Side-chain substitutions in a minibinder against an ArsR family regulator

A tryptophan lies midway along a long helix of the target, an ArsR family transcriptional regulator from Sorangium cellulosum, with a tyrosine and a phenylalanine one turn to either side. A 76-residue minibinder with two helices was modelled against this surface. The structures and all effects on binding come from a prediction model and are informed guesses, not measurements.

Target sequence: MLNHMVQCSSARLDASFAALSDATRRGVLEQLGRADASITDLAERFHMTLTGMKKHVGVLERAGLVTTEKVGRVRTCKLGPRGLDEETAWIERYRQLWAARFDELDKVIEELKRKENVDGRK

Starting binder sequence: MSRRERRRALRRLEREYKELRRAQRAFERAIAEARRDGDDDESAVIRAFKYFLAFLRAGPSFRDLQRDAEDLLEAV

Each round made substitutions in the binder and compared the result with the parent sequence, the best design up to that point.

1. With Q24W+V45T in place, the binder was predicted to match the parent sequence. Binder Q24 had rested against target F102, and the larger tryptophan also reached target R95 and W98. Binder T45 replaced a nonpolar contact with target T88 by a hydrogen bond, while binder R21 lost its salt bridge to target D103. The extra contact brought no net benefit, and the pair was not kept.

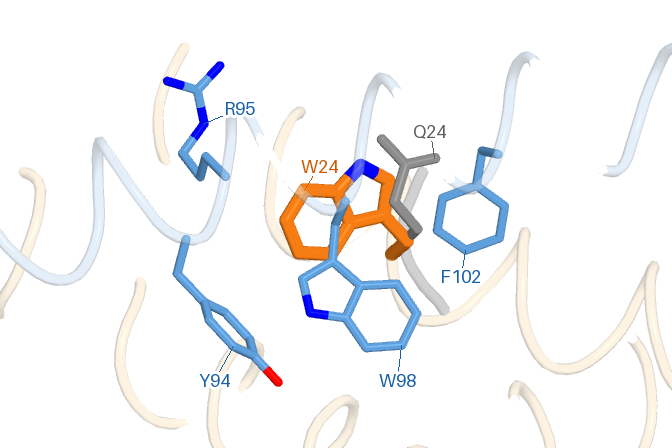
Q24W with target Y94, R95, W98 and F102, showing the old side chain in gray, the new one in orange and target residues in blue. Dashes in these pictures mark polar contacts in a single prediction; some don't hold up in repeat predictions, and the text doesn't count them.

2. For F55I+L73K, the prediction was that binding held. Binder F55 had spanned target Y94, W98 and F102, whereas isoleucine reached only W98. Binder L73 had lain against target E111, L112 and K115, but lysine merely grazed E111 and L112. The contacts do not explain why these losses were tolerated. The parent sequence stayed.

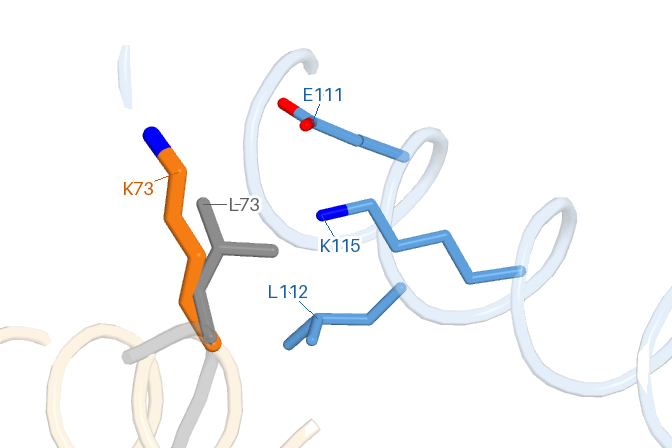
L73K with target E111, L112 and K115.

3. The sequence containing F49Y+F62Y was computed to bind the target more loosely. Binder Y49 kept the contacts with target F17, L20, R26 and I91 and added a hydrogen bond to the F17 backbone. Binder Y62 bonded to the backbone of target R101 and stayed against W98 and L105, but lost F102. Burying a hydroxyl means stripping away its water, a cost that the new bonds may not have repaid. Both substitutions were dropped.

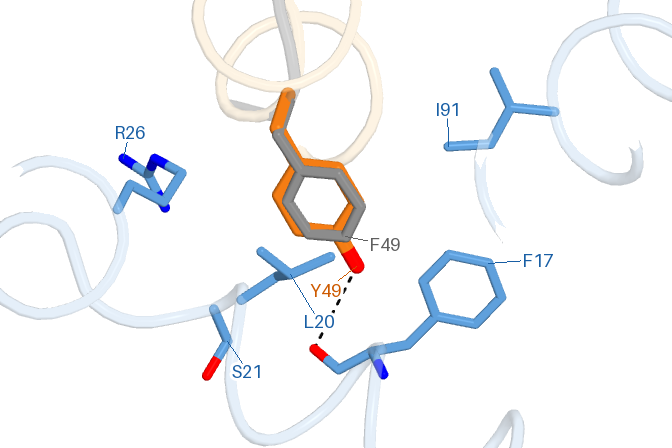
F49Y with target F17, L20, S21, R26 and I91.

4. With Q24F+F49I in place, the binder was expected to outbind the parent sequence. Where the glutamine had met only target F102, binder F24 lay against target R95, W98, A99 and F102, a largely nonpolar patch suited to a flat ring. Binder I49 kept only target L20 from the phenylalanine's neighbours. Binder F27 gained target Y94 and binder I31 gained target I91, while binder E42 lost its hold on target L84. The smaller residue at 49 may have let the helices settle differently, though neither substitution can be credited alone. This became the parent sequence.

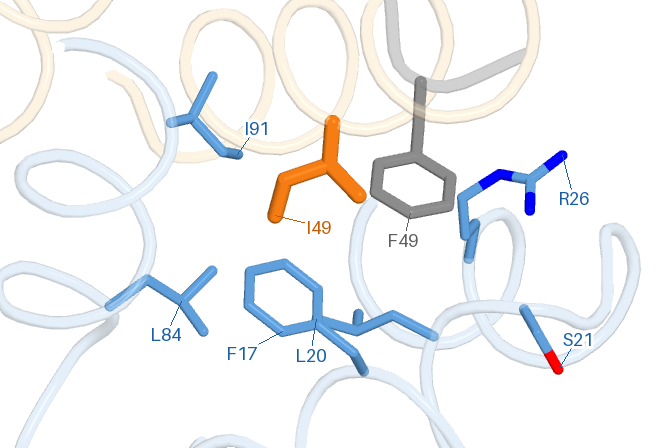
F49I with target F17, L20, S21, R26, L84 and I91.

5. Y17R left predicted binding about where it was. Binder Y17 had touched target F102, L105, D106 and I109, with hydrogen bonds to D106 and the F102 backbone. Arginine gave up F102, but stayed against L105 and I109 and formed a salt bridge with D106. A long side chain with a polar tip seemed to serve in either form. The tyrosine was retained.

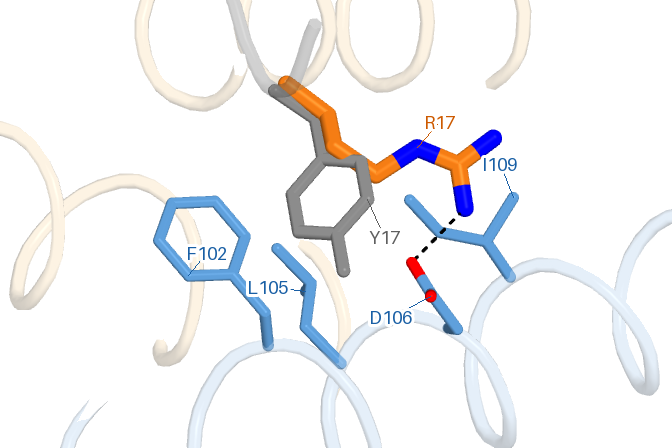
Y17R with target F102, L105, D106 and I109.

6. The sequence containing L10Y+F52N bound more loosely in the model. Binder Y10 met the same target residues as the leucine, L112, K113 and E116, although nearby binder E14 lost its salt bridge to target K113. Binder F52 had sat among target F17, W90, I91 and Y94, and asparagine reached only the last two. A small polar amide in this hydrophobic pocket was a plausible cause, but the tyrosine may have contributed. Neither was kept.

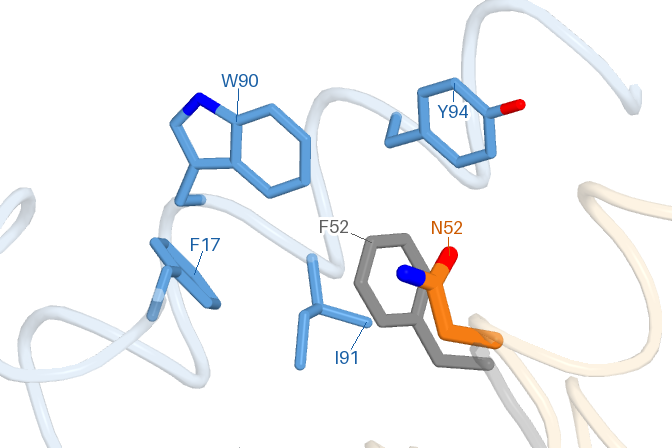
F52N with target F17, W90, I91 and Y94.

7. With L73I in place, the binder appeared in the prediction to equal the parent sequence. Isoleucine stayed against target E111 and L112 and exchanged K115 for V108. Together with the lysine in round 2, this suggested that binder position 73 was undemanding. The leucine remained.

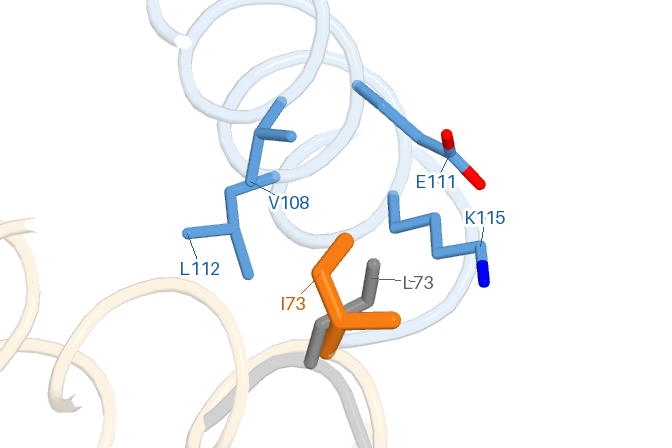
L73I with target V108, E111, L112 and K115.

8. For L72E, computed binding held. Glutamate touched target L112 as the leucine had, while farther away binder Y17 lost contact with target F102. The methylene groups of a glutamate can cover a nonpolar neighbour while its charge faces water, which may explain the tolerance. The parent sequence was unchanged.

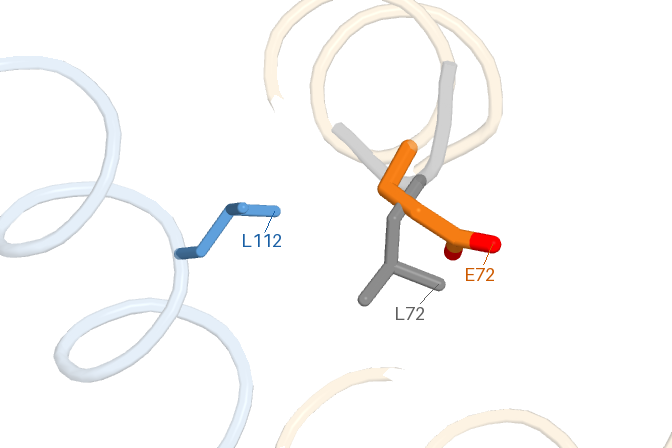
L72E with target L112.

9. The sequence containing A69R was predicted to bind less tightly. Binder A69 had sat just within reach of target L105, V108 and L112, and arginine pressed against V108. Elsewhere, binder S43 gained a hydrogen bond to target R34, but binder F27 lost target Y94 and binder R35 lost target E92. A bulky charged residue facing this hydrophobic stretch probably shifted the binder. The alanine stayed.

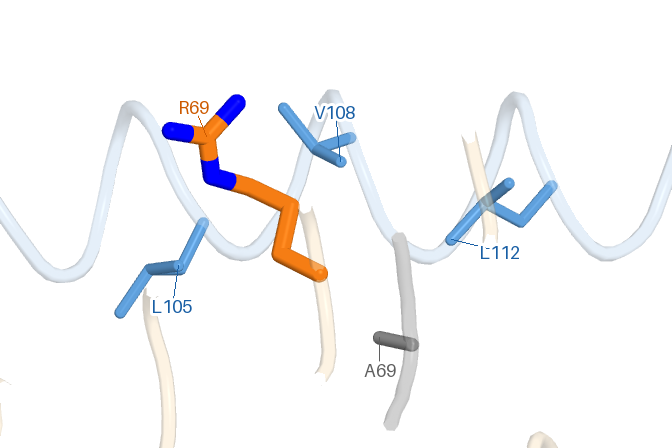
A69R with target L105, V108 and L112.

10. With R7Y+R35K in place, the binder was modelled as level with the parent sequence. Binder Y7 still lay against target E116 but could not form the arginine's salt bridge. At the other end of the helix, binder K35 turned a simple contact with target E92 into a salt bridge. The changes may have cancelled, or both may have mattered little. They were not carried forward.

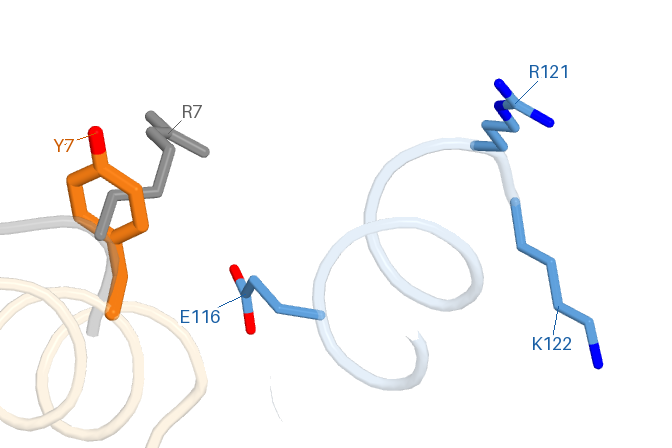
R7Y with target E116, R121 and K122.

11. F27L+R35I made little difference to expected binding. Binder F27 had covered target I91, Y94 and R95, whereas leucine only brushed Y94. Binder I35 touched target E92 as the arginine had, and binder I49 gained target F17. That gain might have offset the missing ring, but the contacts gave no clear explanation. The parent sequence stood.

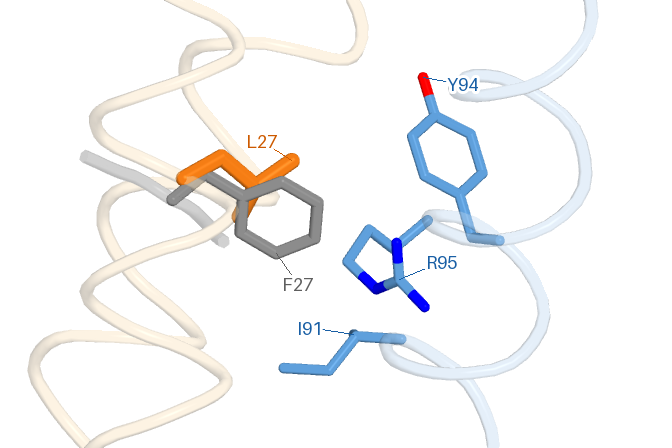
F27L with target I91, Y94 and R95.

12. The sequence containing R7Q+E14R bound with about the same predicted tightness. Binder R7 and E14 had formed salt bridges with target E116 and K113, respectively, and their replacements hardly reached those partners. Binder L13 gained a contact with target I109. Exposed salt bridges compete with water and often add little, which would fit both this result and round 10. The pair was set aside.

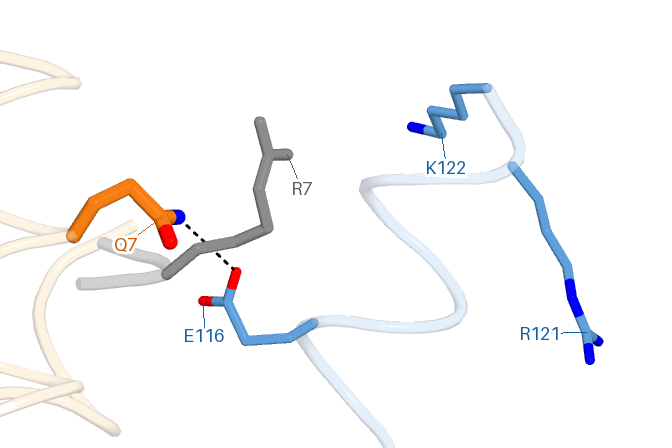
R7Q with target E116, R121 and K122.

13. With R21L+F52L in place, the binder was computed to underperform the parent sequence. Binder L21 kept the contact with target F102 but lost the salt bridge to target D106. Binder L52 touched only target Y94, leaving F17, W90 and I91. As in round 6, shrinking F52 accompanied a setback, this time with a nonpolar replacement. The pocket may therefore need the full ring, although a second substitution clouded both tests. Neither change was kept.

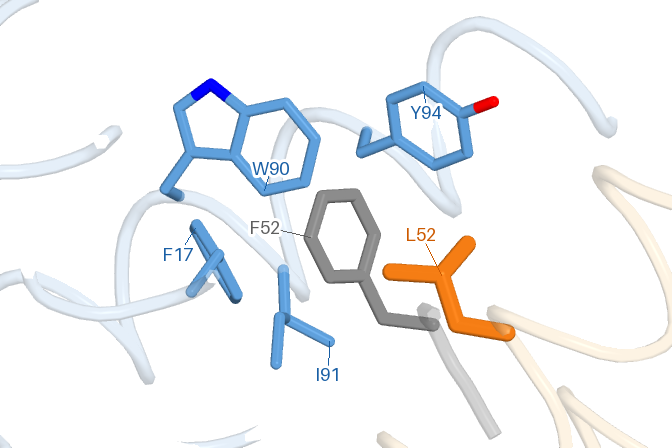
F52L with target F17, W90, I91 and Y94.

14. For K50E+L56Q, predicted binding improved. Binder K50 had been on the fringe of target R26, a residue of like charge, and glutamate settled against it in a salt bridge. Binder L56 had rested on target Y94, whereas glutamine only skimmed target L2, M5 and Y94. The charge reversal offered the more obvious explanation, but it was not tested alone. Both substitutions entered the parent sequence.

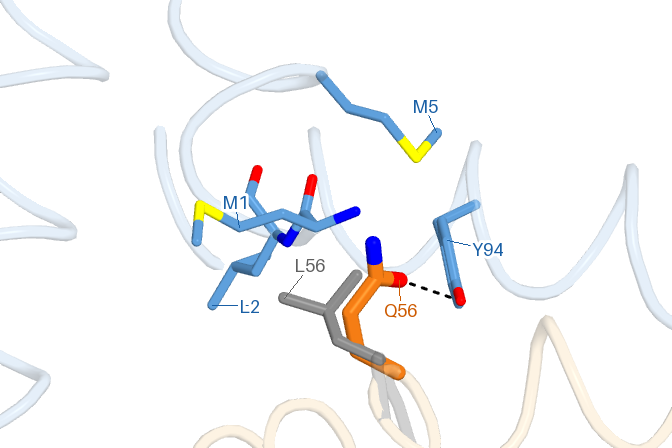
L56Q with target M1, L2, M5 and Y94.

15. The sequence containing E28Y+F55V was predicted to bind far more loosely. Binder Y28 remained against target R95 but lost the glutamate's salt bridge. Binder V55 scarcely reached target Y94 and left W98 and F102 altogether. Because isoleucine at 55 had been tolerated in round 2, on an earlier parent, removal of the ring was not a sufficient explanation. Losing all contact with W98, losing the salt bridge, or both could have been responsible. The pair was discarded.

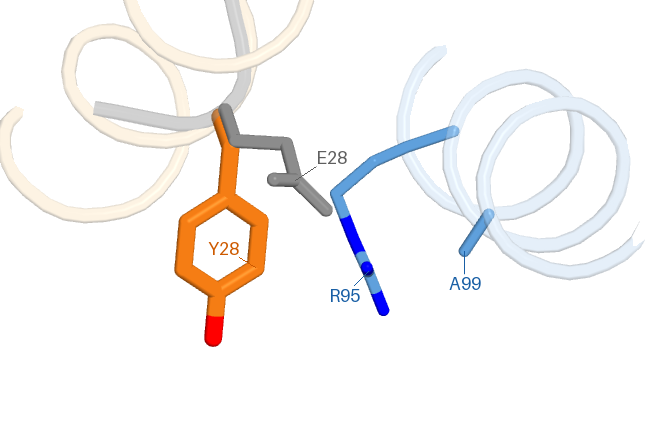
E28Y with target R95 and A99.

16. With E42M in place, the binder was expected to outbind the parent sequence. Binder E42 had lain against target G33 and L79, which offered no partner for its charge. Methionine kept both contacts and added target L84, and binder I46 regained contact with target E30. A flexible nonpolar side chain presumably suited this leucine-lined patch better than a carboxylate. The substitution was kept.

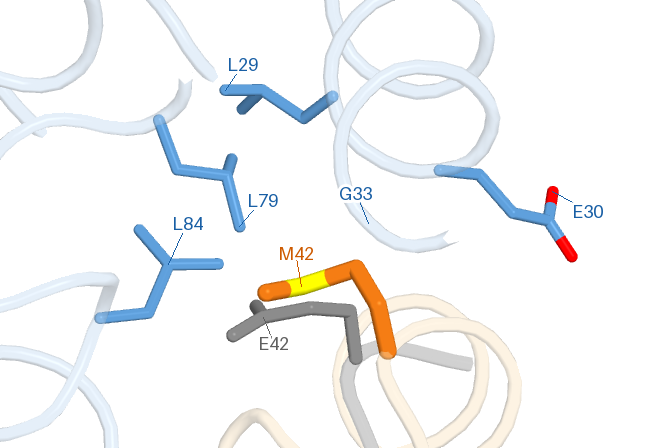
E42M with target L29, E30, G33, L79 and L84.

The best design overall carried Q24F+F49I+K50E+L56Q+E42M. Its predicted binding was far better than that of the starting binder, and its interface was modelled with confidence.

Final binder sequence: MSRRERRRALRRLEREYKELRRAFRAFERAIAEARRDGDDDMSAVIRAIEYFLAFQRAGPSFRDLQRDAEDLLEAV

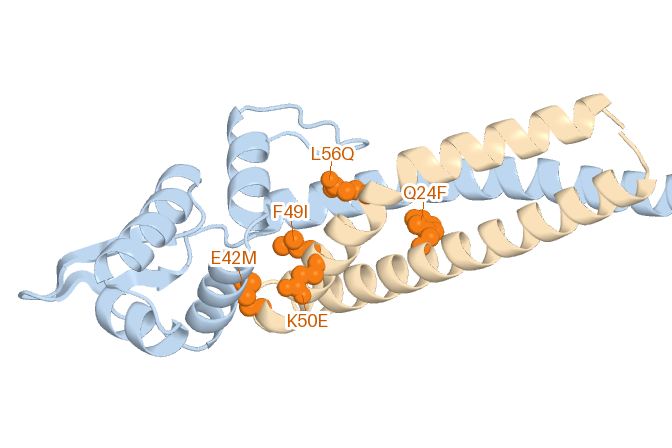
The final complex, with the target in pale blue, the binder in pale orange and side chains that differ from the start as orange spheres.

For this target, the predictions favored nonpolar coverage of the long helix and the patches beside it. Binder F24, F55 and F62 surrounded target W98 and F102, and binder F52 filled the pocket formed by target F17, W90, I91 and Y94. Isoleucine at binder position 49, facing target L20, was favored together with F24. The clearest single gain came from methionine at binder position 42, against target L79 and L84.

Around this core, the favored designs paired binder E50 with target R26, binder E28 with target R95, and binder R21 with target D106, although none of these pairs was tested in isolation. Binder position 17 accepted tyrosine or arginine, and positions 7, 14, 27, 35, 72 and 73 tolerated the replacements tried.

The predictions argued against arginine at binder position 69, where a small residue appeared to fit best. On the evidence of paired substitutions, they also disfavored shrinking binder F52, adding hydroxyls at both 49 and 62, and combining valine at 55 with the loss of E28.